A binder for this site on a RiboL-PSP-HEPN domain-containing protein from Bacteria faces a mixed chemical problem: it must cover a largely helical surface of aromatic and aliphatic side chains while accommodating the charged and polar groups among them. All structures and changes in binding described here are computed predictions, not experimental observations.

Target sequence: MQIDINNFQPFQHDKQESKNQLINFARTQDVSKVEGVFTATLIYTNLVDYLAKHLLENLRKMVCIDTYKRFGGVFYYDPNNQRINLSLGELCNNLDHFDFPDKKDLMENLRKFSKLRNQIMHNLMQLDLTNNAAQFEQDLKNVSALAEEVLLKYNIIVRGVTTVWQVANNPQQ

Starting minibinder, 66 residues: MKDLLKLLKKILKSIPSPKIIKIIADLFLDFMEETGPPEEDFKEFKEEAREIVEEVIKELKKKKKK

Predicted structure:
């Protein structure tokens, strides 16, 4: 339950093979069919939620470890002591407390994704695809592009933050 | 609700992996829980969804033996 301060490696992923399989499955869905649109949207929702949660968890851990080290081991607080169970909107609000490269673009993409995903899922719940087929196809293209952009921005941010972390913890560089 | 269970079954039947079937079913149920029905109706929905998952996986295993 406690952070292993001496062996902390930020941004490690659980079950990465399963996540890669899901992403590949989403990319191959037949978006001309309701089931394909629904399946792809669910998988991209899972990806975006995971990335936002994973970013928040790791930023919190890094701040806590840095604070602990700066105060000679006097203060320790594990903000991830309980499992994070937040909606995407709540994750965005919590991420706003941090400043990191490309934050504005990431947050804009997360909020656009949430809005468009909700619109798509609402329309799918009403089985309204036949009346709005062209709009659904365009909306799925937009939501999948947003999800892929979130992944790209996430990877850029993680690389930059990890580099700063490594420099701080290896001062010879 | 019945239309959504039919949609779930249709989605899951297109998936060639029992592991992915379980993951997608869980994602579907999470979405339904977030958006929707009263808790007592949702409990019954989850049990019916679980039965669909088991049925689809059983059918998938029969196809692989051929």
């Amino acid at each position: 339950m406690q952070i292993d301060i001496n062996n902390f490696q930020p941004f490690q992923h659980d079950k990465q093979e399963s996540k890669n399989q899901l992403i590949n499955f989403a990319r191959t869905q037949d978006v001309s069919k309701v089931e394909g649109v629904f399946t792809a949207t669910l998988i991209y929702t899972n990806l975006v939620d995971y990335l936002a949660k994973h970013l928040l968890e790791n930023l919190r851990k890094m701040v806590c470890i840095d604070t602990y080290k700066r105060f000679g081991g006097v203060f320790y607080y594990d903000p991830n002591n309980q499992r994070i169970n937040l909606s995407l909107g709540e994750l965005c609000n919590n991420l706003d407390h941090f400043d990191f490269p490309d934050k504005k673009d990431l947050m804009e993409n997360l909020r656009k994704f949430s809005k468009l995903r909700n619109q798509i899922m609402h329309n799918l719940m009403q089985l309204d695809l036949t009346n709005n087929a062209a709009q659904f196809e365009q909306d799925l293209k937009n939501v999948s592009a947003l999800a892929e952009e979130v992944l790209l921005k996430y990877n850029i941010i993680v690389r930059g933050v990890t580099t700063v972390w490594q420099v701080a913890n290896n001062p010879q560089q | 609700m019945k239309d959504l269970l039919k949609l779930l079954k249709k989605i899951l039947k297109s998936i060639p992996s029992p592991k992915i079937i379980k993951i997608i079913a869980d994602l579907f149920l999470d979405f339904m829980e977030e958006t929707g029905p009263p808790e007592e109706d949702f409990k019954e929905f989850k049990e019916e969804a679980r039965e669909i998952v088991e049925e689809v996986i059983k059918e998938l295993k029969k196809k692989k033996k051929k």

In the starting model, binder helix 1 lays Leu7 and Ile11 against target Glu35 and Phe38, and binder Lys10 forms a salt bridge with that glutamate. Helix 2 runs from target Leu22 and Phe25, past Leu42, to Met121 and Met125. Each design is made from, and compared with, the best so far, called the reference. The starting binder is the first reference.

## Design 1: Asp3Gly/Phe28Tyr/Glu34Gln

The predicted effect of Asp3Gly/Phe28Tyr/Glu34Gln is neutral, and the reference stays. Glycine in helix 1 gives up the aspartate's contact with target Leu127, while glutamine in helix 2 loses a marginal contact with target Arg117. Tyr28, also in helix 2, lies against target Phe38 and Leu42 just as phenylalanine does. An aromatic ring with an added hydroxyl seems acceptable here, although the three swaps could mask one another.

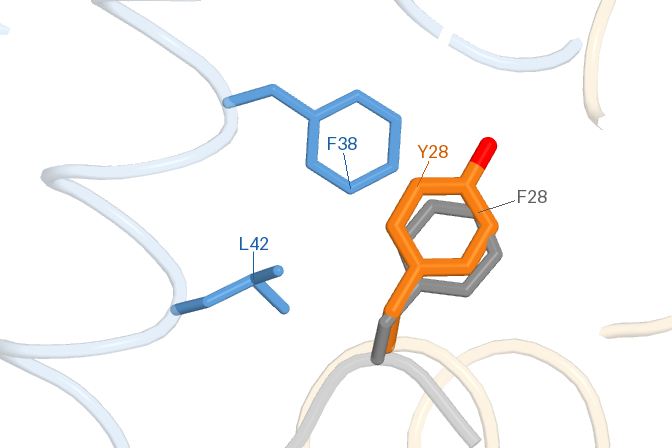
Phe28Tyr beside target Phe38 and Leu42, with the old side chain in gray, the new one in orange and the target's residues in blue. The close-ups each come from a single predicted structure, whose polar contacts are dashed; the discussion ignores those that don't recur across predictions.

## Design 2: Ile11His

With Ile11His, the design is expected to be a much weaker binder. Ile11 in helix 1 rests against target Glu35, Phe38 and Thr39, whereas the histidine variant cannot be placed reliably on the target. A rigid, polar ring is probably a poor match for the space that the aliphatic side chain occupies.

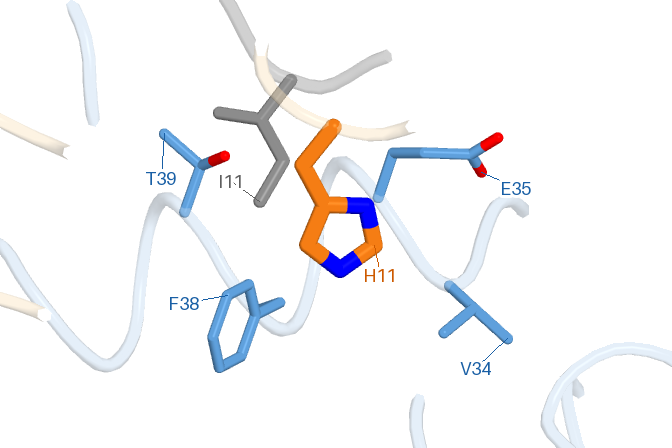
Ile11His with target Val34, Glu35, Phe38 and Thr39.

## Design 3: Lys66Gln

Lys66Gln leaves predicted binding essentially unchanged and is not kept. This is the binder's last residue, outside the helices, and neither side chain holds a lasting contact with the target. Its charge appears to matter little.

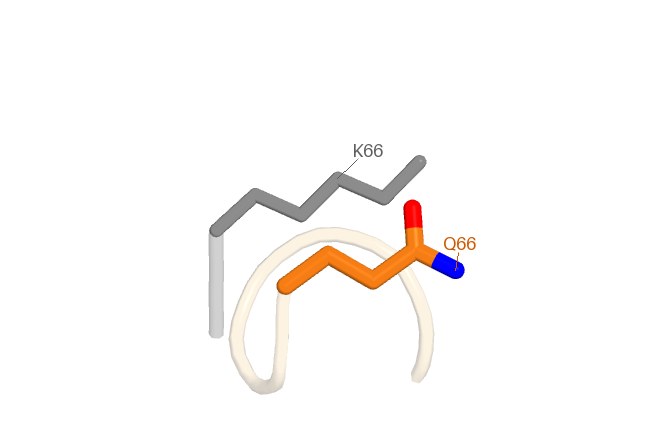
Lys66Gln, with no target residue near enough to be drawn.

## Design 4: Leu27Pro

Leu27Pro has a negative predicted effect. The leucine sits in the middle of helix 2 and meets target Leu42 and Asn46; with proline, the binding mode becomes uncertain. Proline has a shorter reach and lacks the backbone NH needed for a helical hydrogen bond, so it may both remove packing and distort the helix.

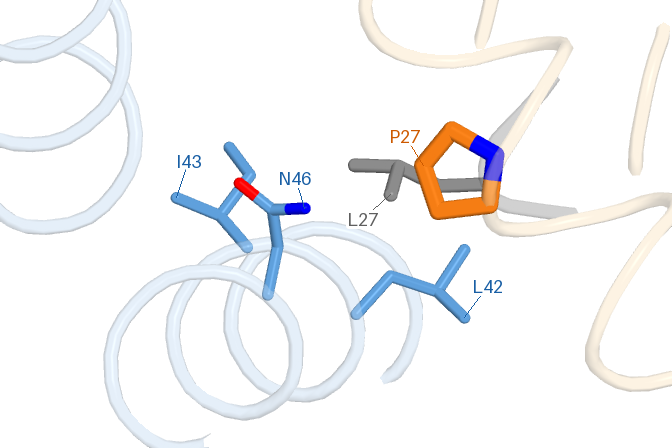
Leu27Pro, overlaid on the earlier design's pose, with target Leu42, Ile43 and Asn46.

## Design 5: Thr35Ala

The Thr35Ala design is expected to be a stronger binder and becomes the reference. Near the end of helix 2, threonine makes no persistent target contact, and alanine only grazes target Met121. So light a touch hardly explains the gain. Alanine favors helices more than the β-branched threonine does, and its small size may let this turn settle closer to the target. In the new reference, neighboring binder Glu34 forms a salt bridge with target Arg117 and leans on Met121.

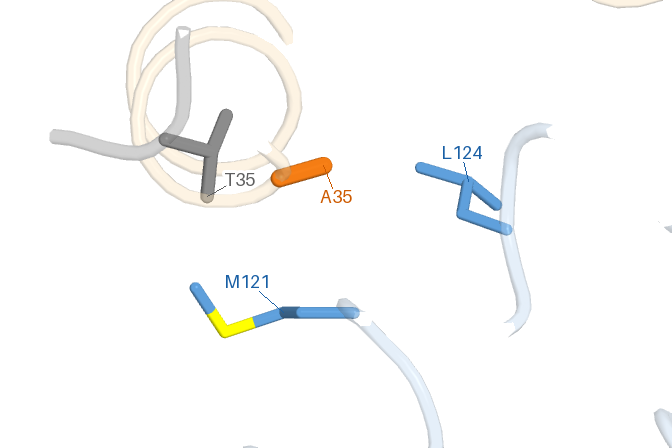
Thr35Ala near target Met121 and Leu124.

## Design 6: Leu7Val

For Leu7Val, the predicted effect is negative. Leucine extends from helix 1 to target Glu35, Phe38 and Leu129, but valine retains only Phe38. Binder Asp3 and Leu4 pick up contacts with target Leu127, evidently without making up the difference. Both side chains are hydrophobic, which suggests that the extra length of leucine is what counts.

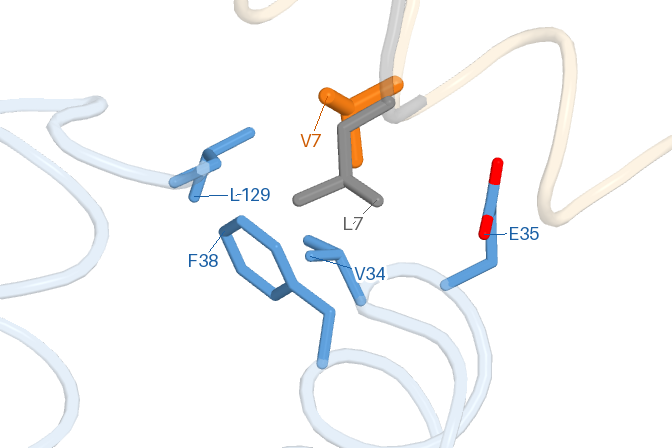
Leu7Val with target Val34, Glu35, Phe38 and Leu129.

## Design 7: Ile11Tyr

Ile11Tyr has a strongly negative predicted effect. The isoleucine's packing against target Glu35, Phe38 and Thr39 gives way to a complex with no dependable arrangement. Histidine and tyrosine differ in chemistry but fare alike here, so the likely common cause is a ring too bulky for the gap between helix 1 and the target.

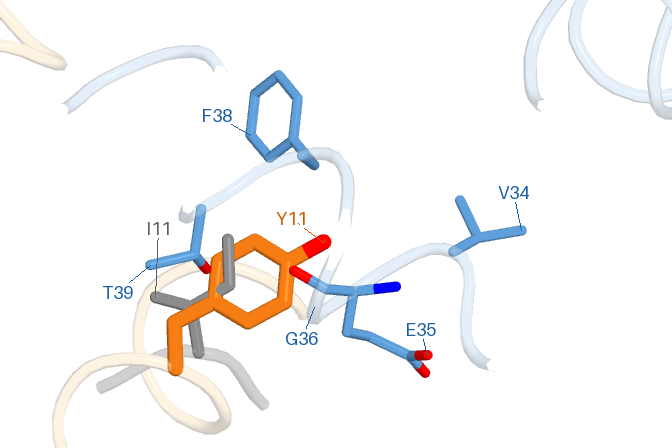
Ile11Tyr with target Val34, Glu35, Gly36, Phe38 and Thr39.

## Design 8: Asp3Glu/Phe28Gln/Glu34Met

Together, Asp3Glu/Phe28Gln/Glu34Met give what is expected to be a far weaker binder. In the reference, binder Asp3 lies near the like-charged target Asp128, Phe28 contacts target Phe38 and Leu42, and Glu34 pairs with target Arg117 while touching Met121. The variant has no trustworthy pose in which to follow these contacts. Chemically, it keeps the negative charge at position 3, offers a polar amide to a hydrophobic patch and removes the arginine's partner. The last two are plausible causes, but their shares cannot be separated.

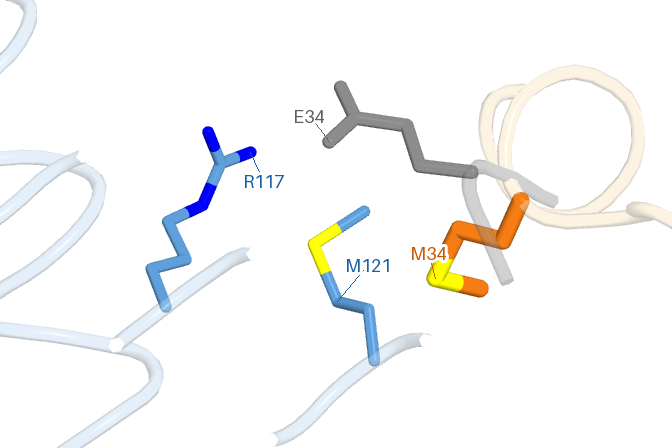
Glu34Met, superimposed on the earlier design's pose, with target Arg117 and Met121.

## Design 9: Phe28Leu

Phe28Leu is expected to make a weaker binder. Leucine still touches target Phe38 but no longer reaches Leu42, and a new contact between binder Leu4 and target Phe38 does not compensate. Given that tyrosine is tolerated in design 1, the broad face of an aromatic ring seems to cover this patch better than a smaller aliphatic group.

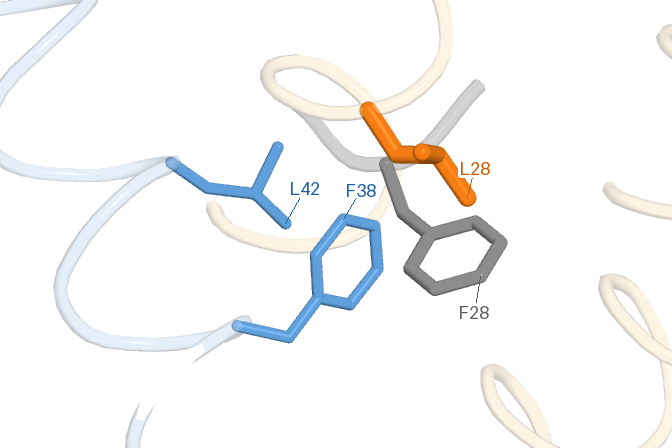
Phe28Leu beside target Phe38 and Leu42.

## Design 10: Leu27Trp

The predicted effect of Leu27Trp is negative. Leucine in this reference contacts target Leu42, Ile43 and Asn46. Tryptophan keeps Ile43 and Asn46, reaches Leu22 and adds a hydrogen bond to Asn46, but it leaves Leu42. Farther along the helix, binder Glu34 loses its salt bridge to target Arg117. The large indole may shift the seating of helix 2, at a cost greater than its new interactions repay.

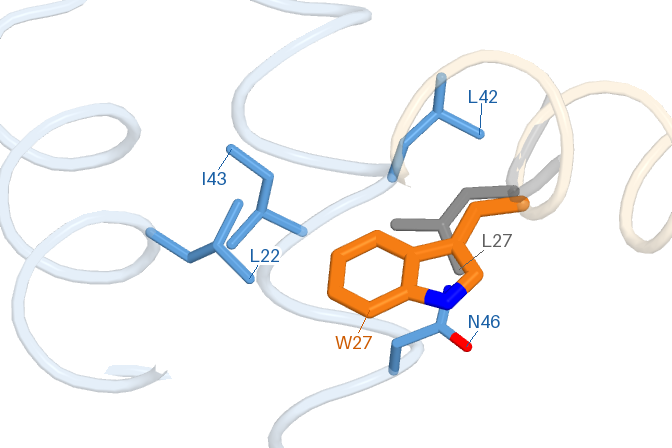
Leu27Trp with target Leu22, Leu42, Ile43 and Asn46.

## Design 11: Phe31Pro

Phe31Pro yields a design expected to be a much weaker binder. Phe31 projects from helix 2 into a hydrophobic cluster of target Phe38, Leu42, Ile120, Met121 and Leu124. With proline, no convincing complex emerges. Loss of the ring and disruption of the helix could each be responsible, and this swap cannot distinguish them.

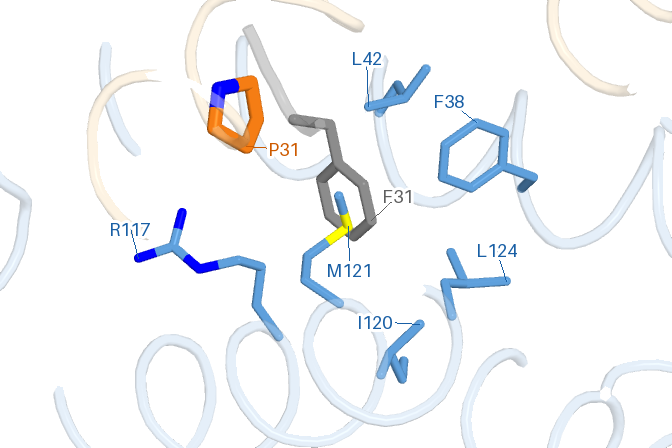
Phe31Pro with target Phe38, Leu42, Arg117, Ile120, Met121 and Leu124.

## Design 12: Phe31Ile

With Phe31Ile, the predicted effect is strongly negative. The phenylalanine's contacts with the same cluster again give way to an uncertain placement. Isoleucine is hydrophobic and fits a helix far better than proline, so helix breaking alone is unlikely to explain the sensitivity of this position. The site appears to need the reach and flat shape of the ring, which bridges target segments far apart in sequence.

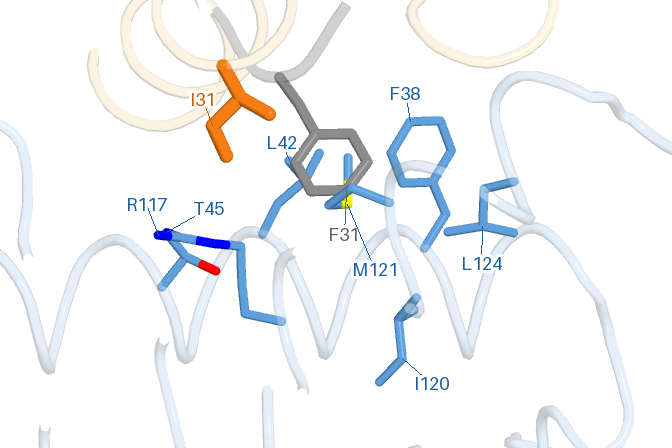
Phe31Ile with target Phe38, Leu42, Thr45, Arg117, Ile120, Met121 and Leu124.

## Design 13: Ile11Ala/Ile20Met/Lys66Gln

Ile11Ala/Ile20Met/Lys66Gln has a positive predicted effect, and all three swaps pass into the reference alongside Ala35. Ala11 keeps target Glu35 but lets go of Phe38 and Thr39, while nearby binder Leu7 gains target Val34. Early in helix 2, the longer, flexible Met20 retains the isoleucine's contact with target Phe25 and adds Leu22. Gln66 stays clear of the interface and is neutral alone in design 3. The gain therefore probably comes from easier seating of helix 1, the methionine's reach, or both.

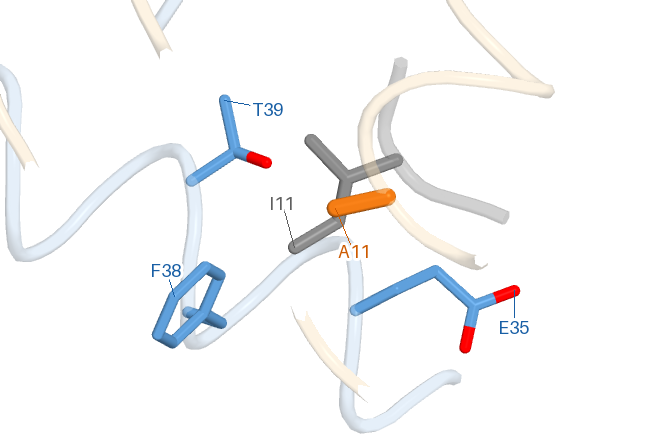
Ile11Ala with target Glu35, Phe38 and Thr39.

## Design 14: Leu27Ile

Leu27Ile is expected to bind about as well as the reference, which keeps its leucine. The isomer holds on to target Leu42 and Asn46 and drops Ile43. Set beside proline and tryptophan, this suggests that a medium-sized aliphatic side chain suits the position, with some freedom in where it branches.

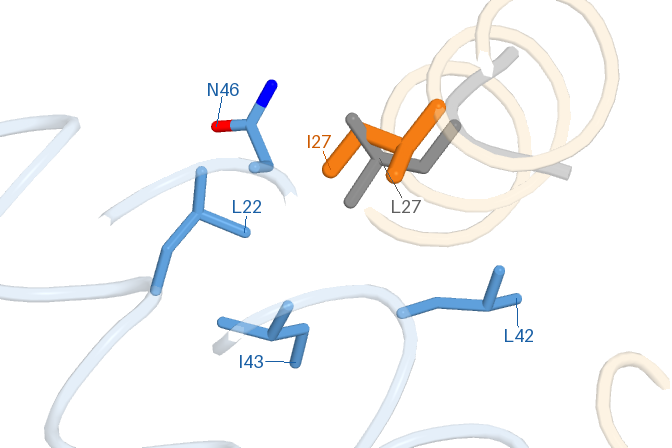
Leu27Ile with target Leu22, Leu42, Ile43 and Asn46.

## Design 15: Ile15Gln

A weaker binder is expected from Ile15Gln. In the loop between helices 1 and 2, isoleucine lies against target Phe25, whereas glutamine forms a hydrogen bond with target Gln29 instead. Binder Met20 and Ile23 both lose target Leu22, and the salt bridge from binder Lys10 to target Glu35 disappears. The hydrophobic loop contact may help position both flanking helices, a job the hydrogen bond does not seem to do.

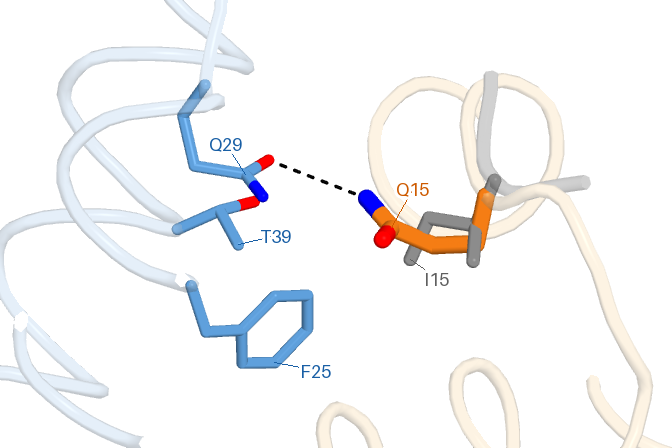
Ile15Gln near target Phe25, Gln29 and Thr39.

## Design 16: Ile24His

The predicted effect of Ile24His is large and negative. Ile24 in helix 2 fits against target Thr39 and Ile43, and the histidine variant finds no well-defined position on the target. Burying a polar ring here probably costs hydration without supplying suitable partners, and its shape may also fit poorly.

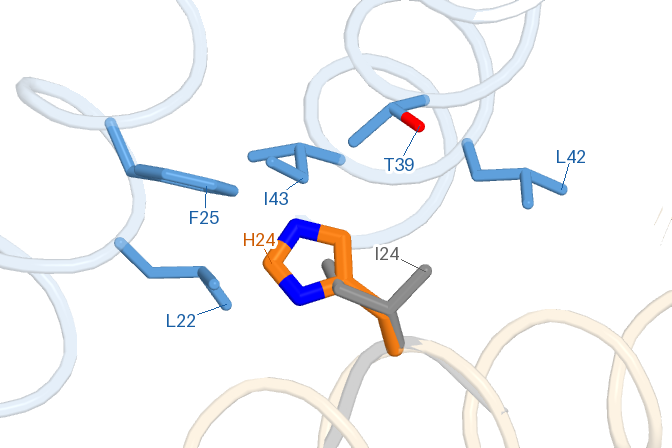
Ile24His, laid over the earlier design's pose, with target Leu22, Phe25, Thr39, Leu42 and Ile43.

## Design 17: Phe45Val

With Phe45Val, the design is expected to be a much stronger binder, and it becomes the reference. Phe45 in helix 3 has no stable target contact, and valine only brushes target Met125, too little to account for the change. Elsewhere, binder Met32 gains target Leu124, and binder Asp3 forms a hydrogen bond to the backbone of target Leu129, although it also approaches the like-charged Asp128. The smaller side chain may alter how the binder's own helices pack, improving the fit indirectly.

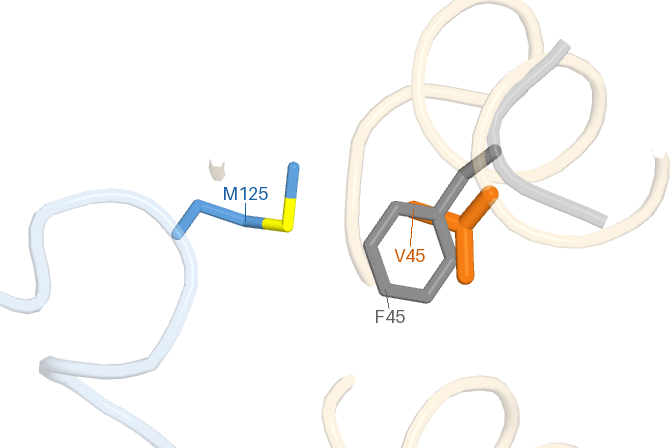
Phe45Val near target Met125, with the old binder overlaid on the new pose.

## Design 18: Glu34Gln

Glu34Gln has a negative predicted effect and is not kept. Glutamate forms a salt bridge with target Arg117 and rests on Met121, despite lying near target Asp49. Glutamine replaces that repulsion with a hydrogen bond to Asp49 but gives up Arg117 and Met121. Binder Leu8 gains target Phe38, while binder Asp3 moves away from target Asp128 and loses its hydrogen bond and packing with Leu129. The same swap is part of the neutral design 1, where the original glutamate only skims Arg117, so the charge may matter mainly once the salt bridge has formed.

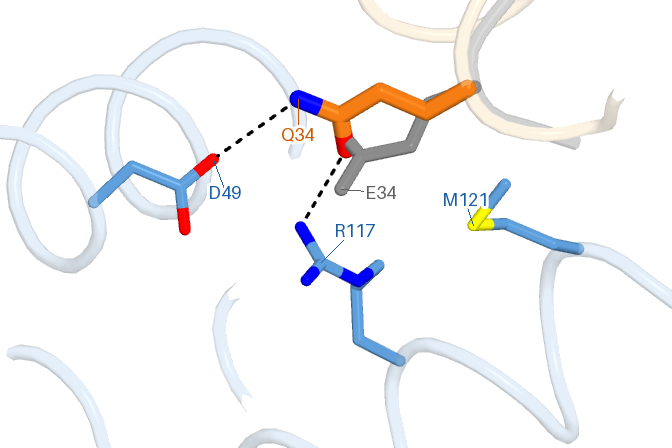
Glu34Gln with target Asp49, Arg117 and Met121.

## The resulting binder

The best overall is design 17, which carries Ile11Ala/Ile20Met/Thr35Ala/Phe45Val/Lys66Gln. It is expected to be a far stronger binder than the start, and its interface is modelled with confidence.

Final sequence: MKDLLKLLKKALKSIPSPKMIKIIADLFLDFMEEAGPPEEDFKEVKEEAREIVEEVIKELKKKKKQ

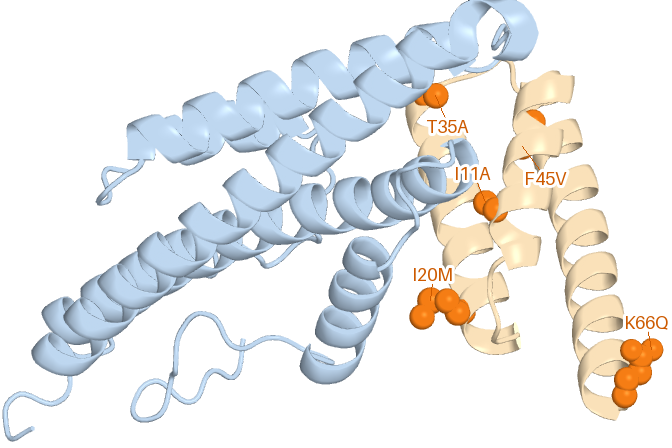
The whole final complex, with the target in pale blue, the binder in pale orange and the side chains that differ from the start as orange spheres.

## What this target wants

The predictions favor a hydrophobic face on binder helix 2, centered on phenylalanine at 31 against target Leu42, Met121 and Leu124. Around it, they favor an aromatic ring at 28 facing target Phe38, leucine or isoleucine at 27, and isoleucine at 24 facing target Thr39 and Ile43. Binder Leu7 and Ile15 extend this packing toward target Leu129 and Phe25, respectively. At the edge, glutamate at 34 is preferred where it can pair with target Arg117.

Smaller side chains are favored at binder positions 35 and 45, alanine and valine respectively, even though they make little direct contact. Alanine at 11 and methionine at 20 are supported only in combination.

The predictions argue against bulky rings at 11 and 27, proline within helix 2, aliphatic replacements at 28 and 31, a shorter side chain at 7, and polar groups at 15 and 24. They also disfavor gaining a hydrogen bond at the expense of existing hydrophobic packing or a salt bridge.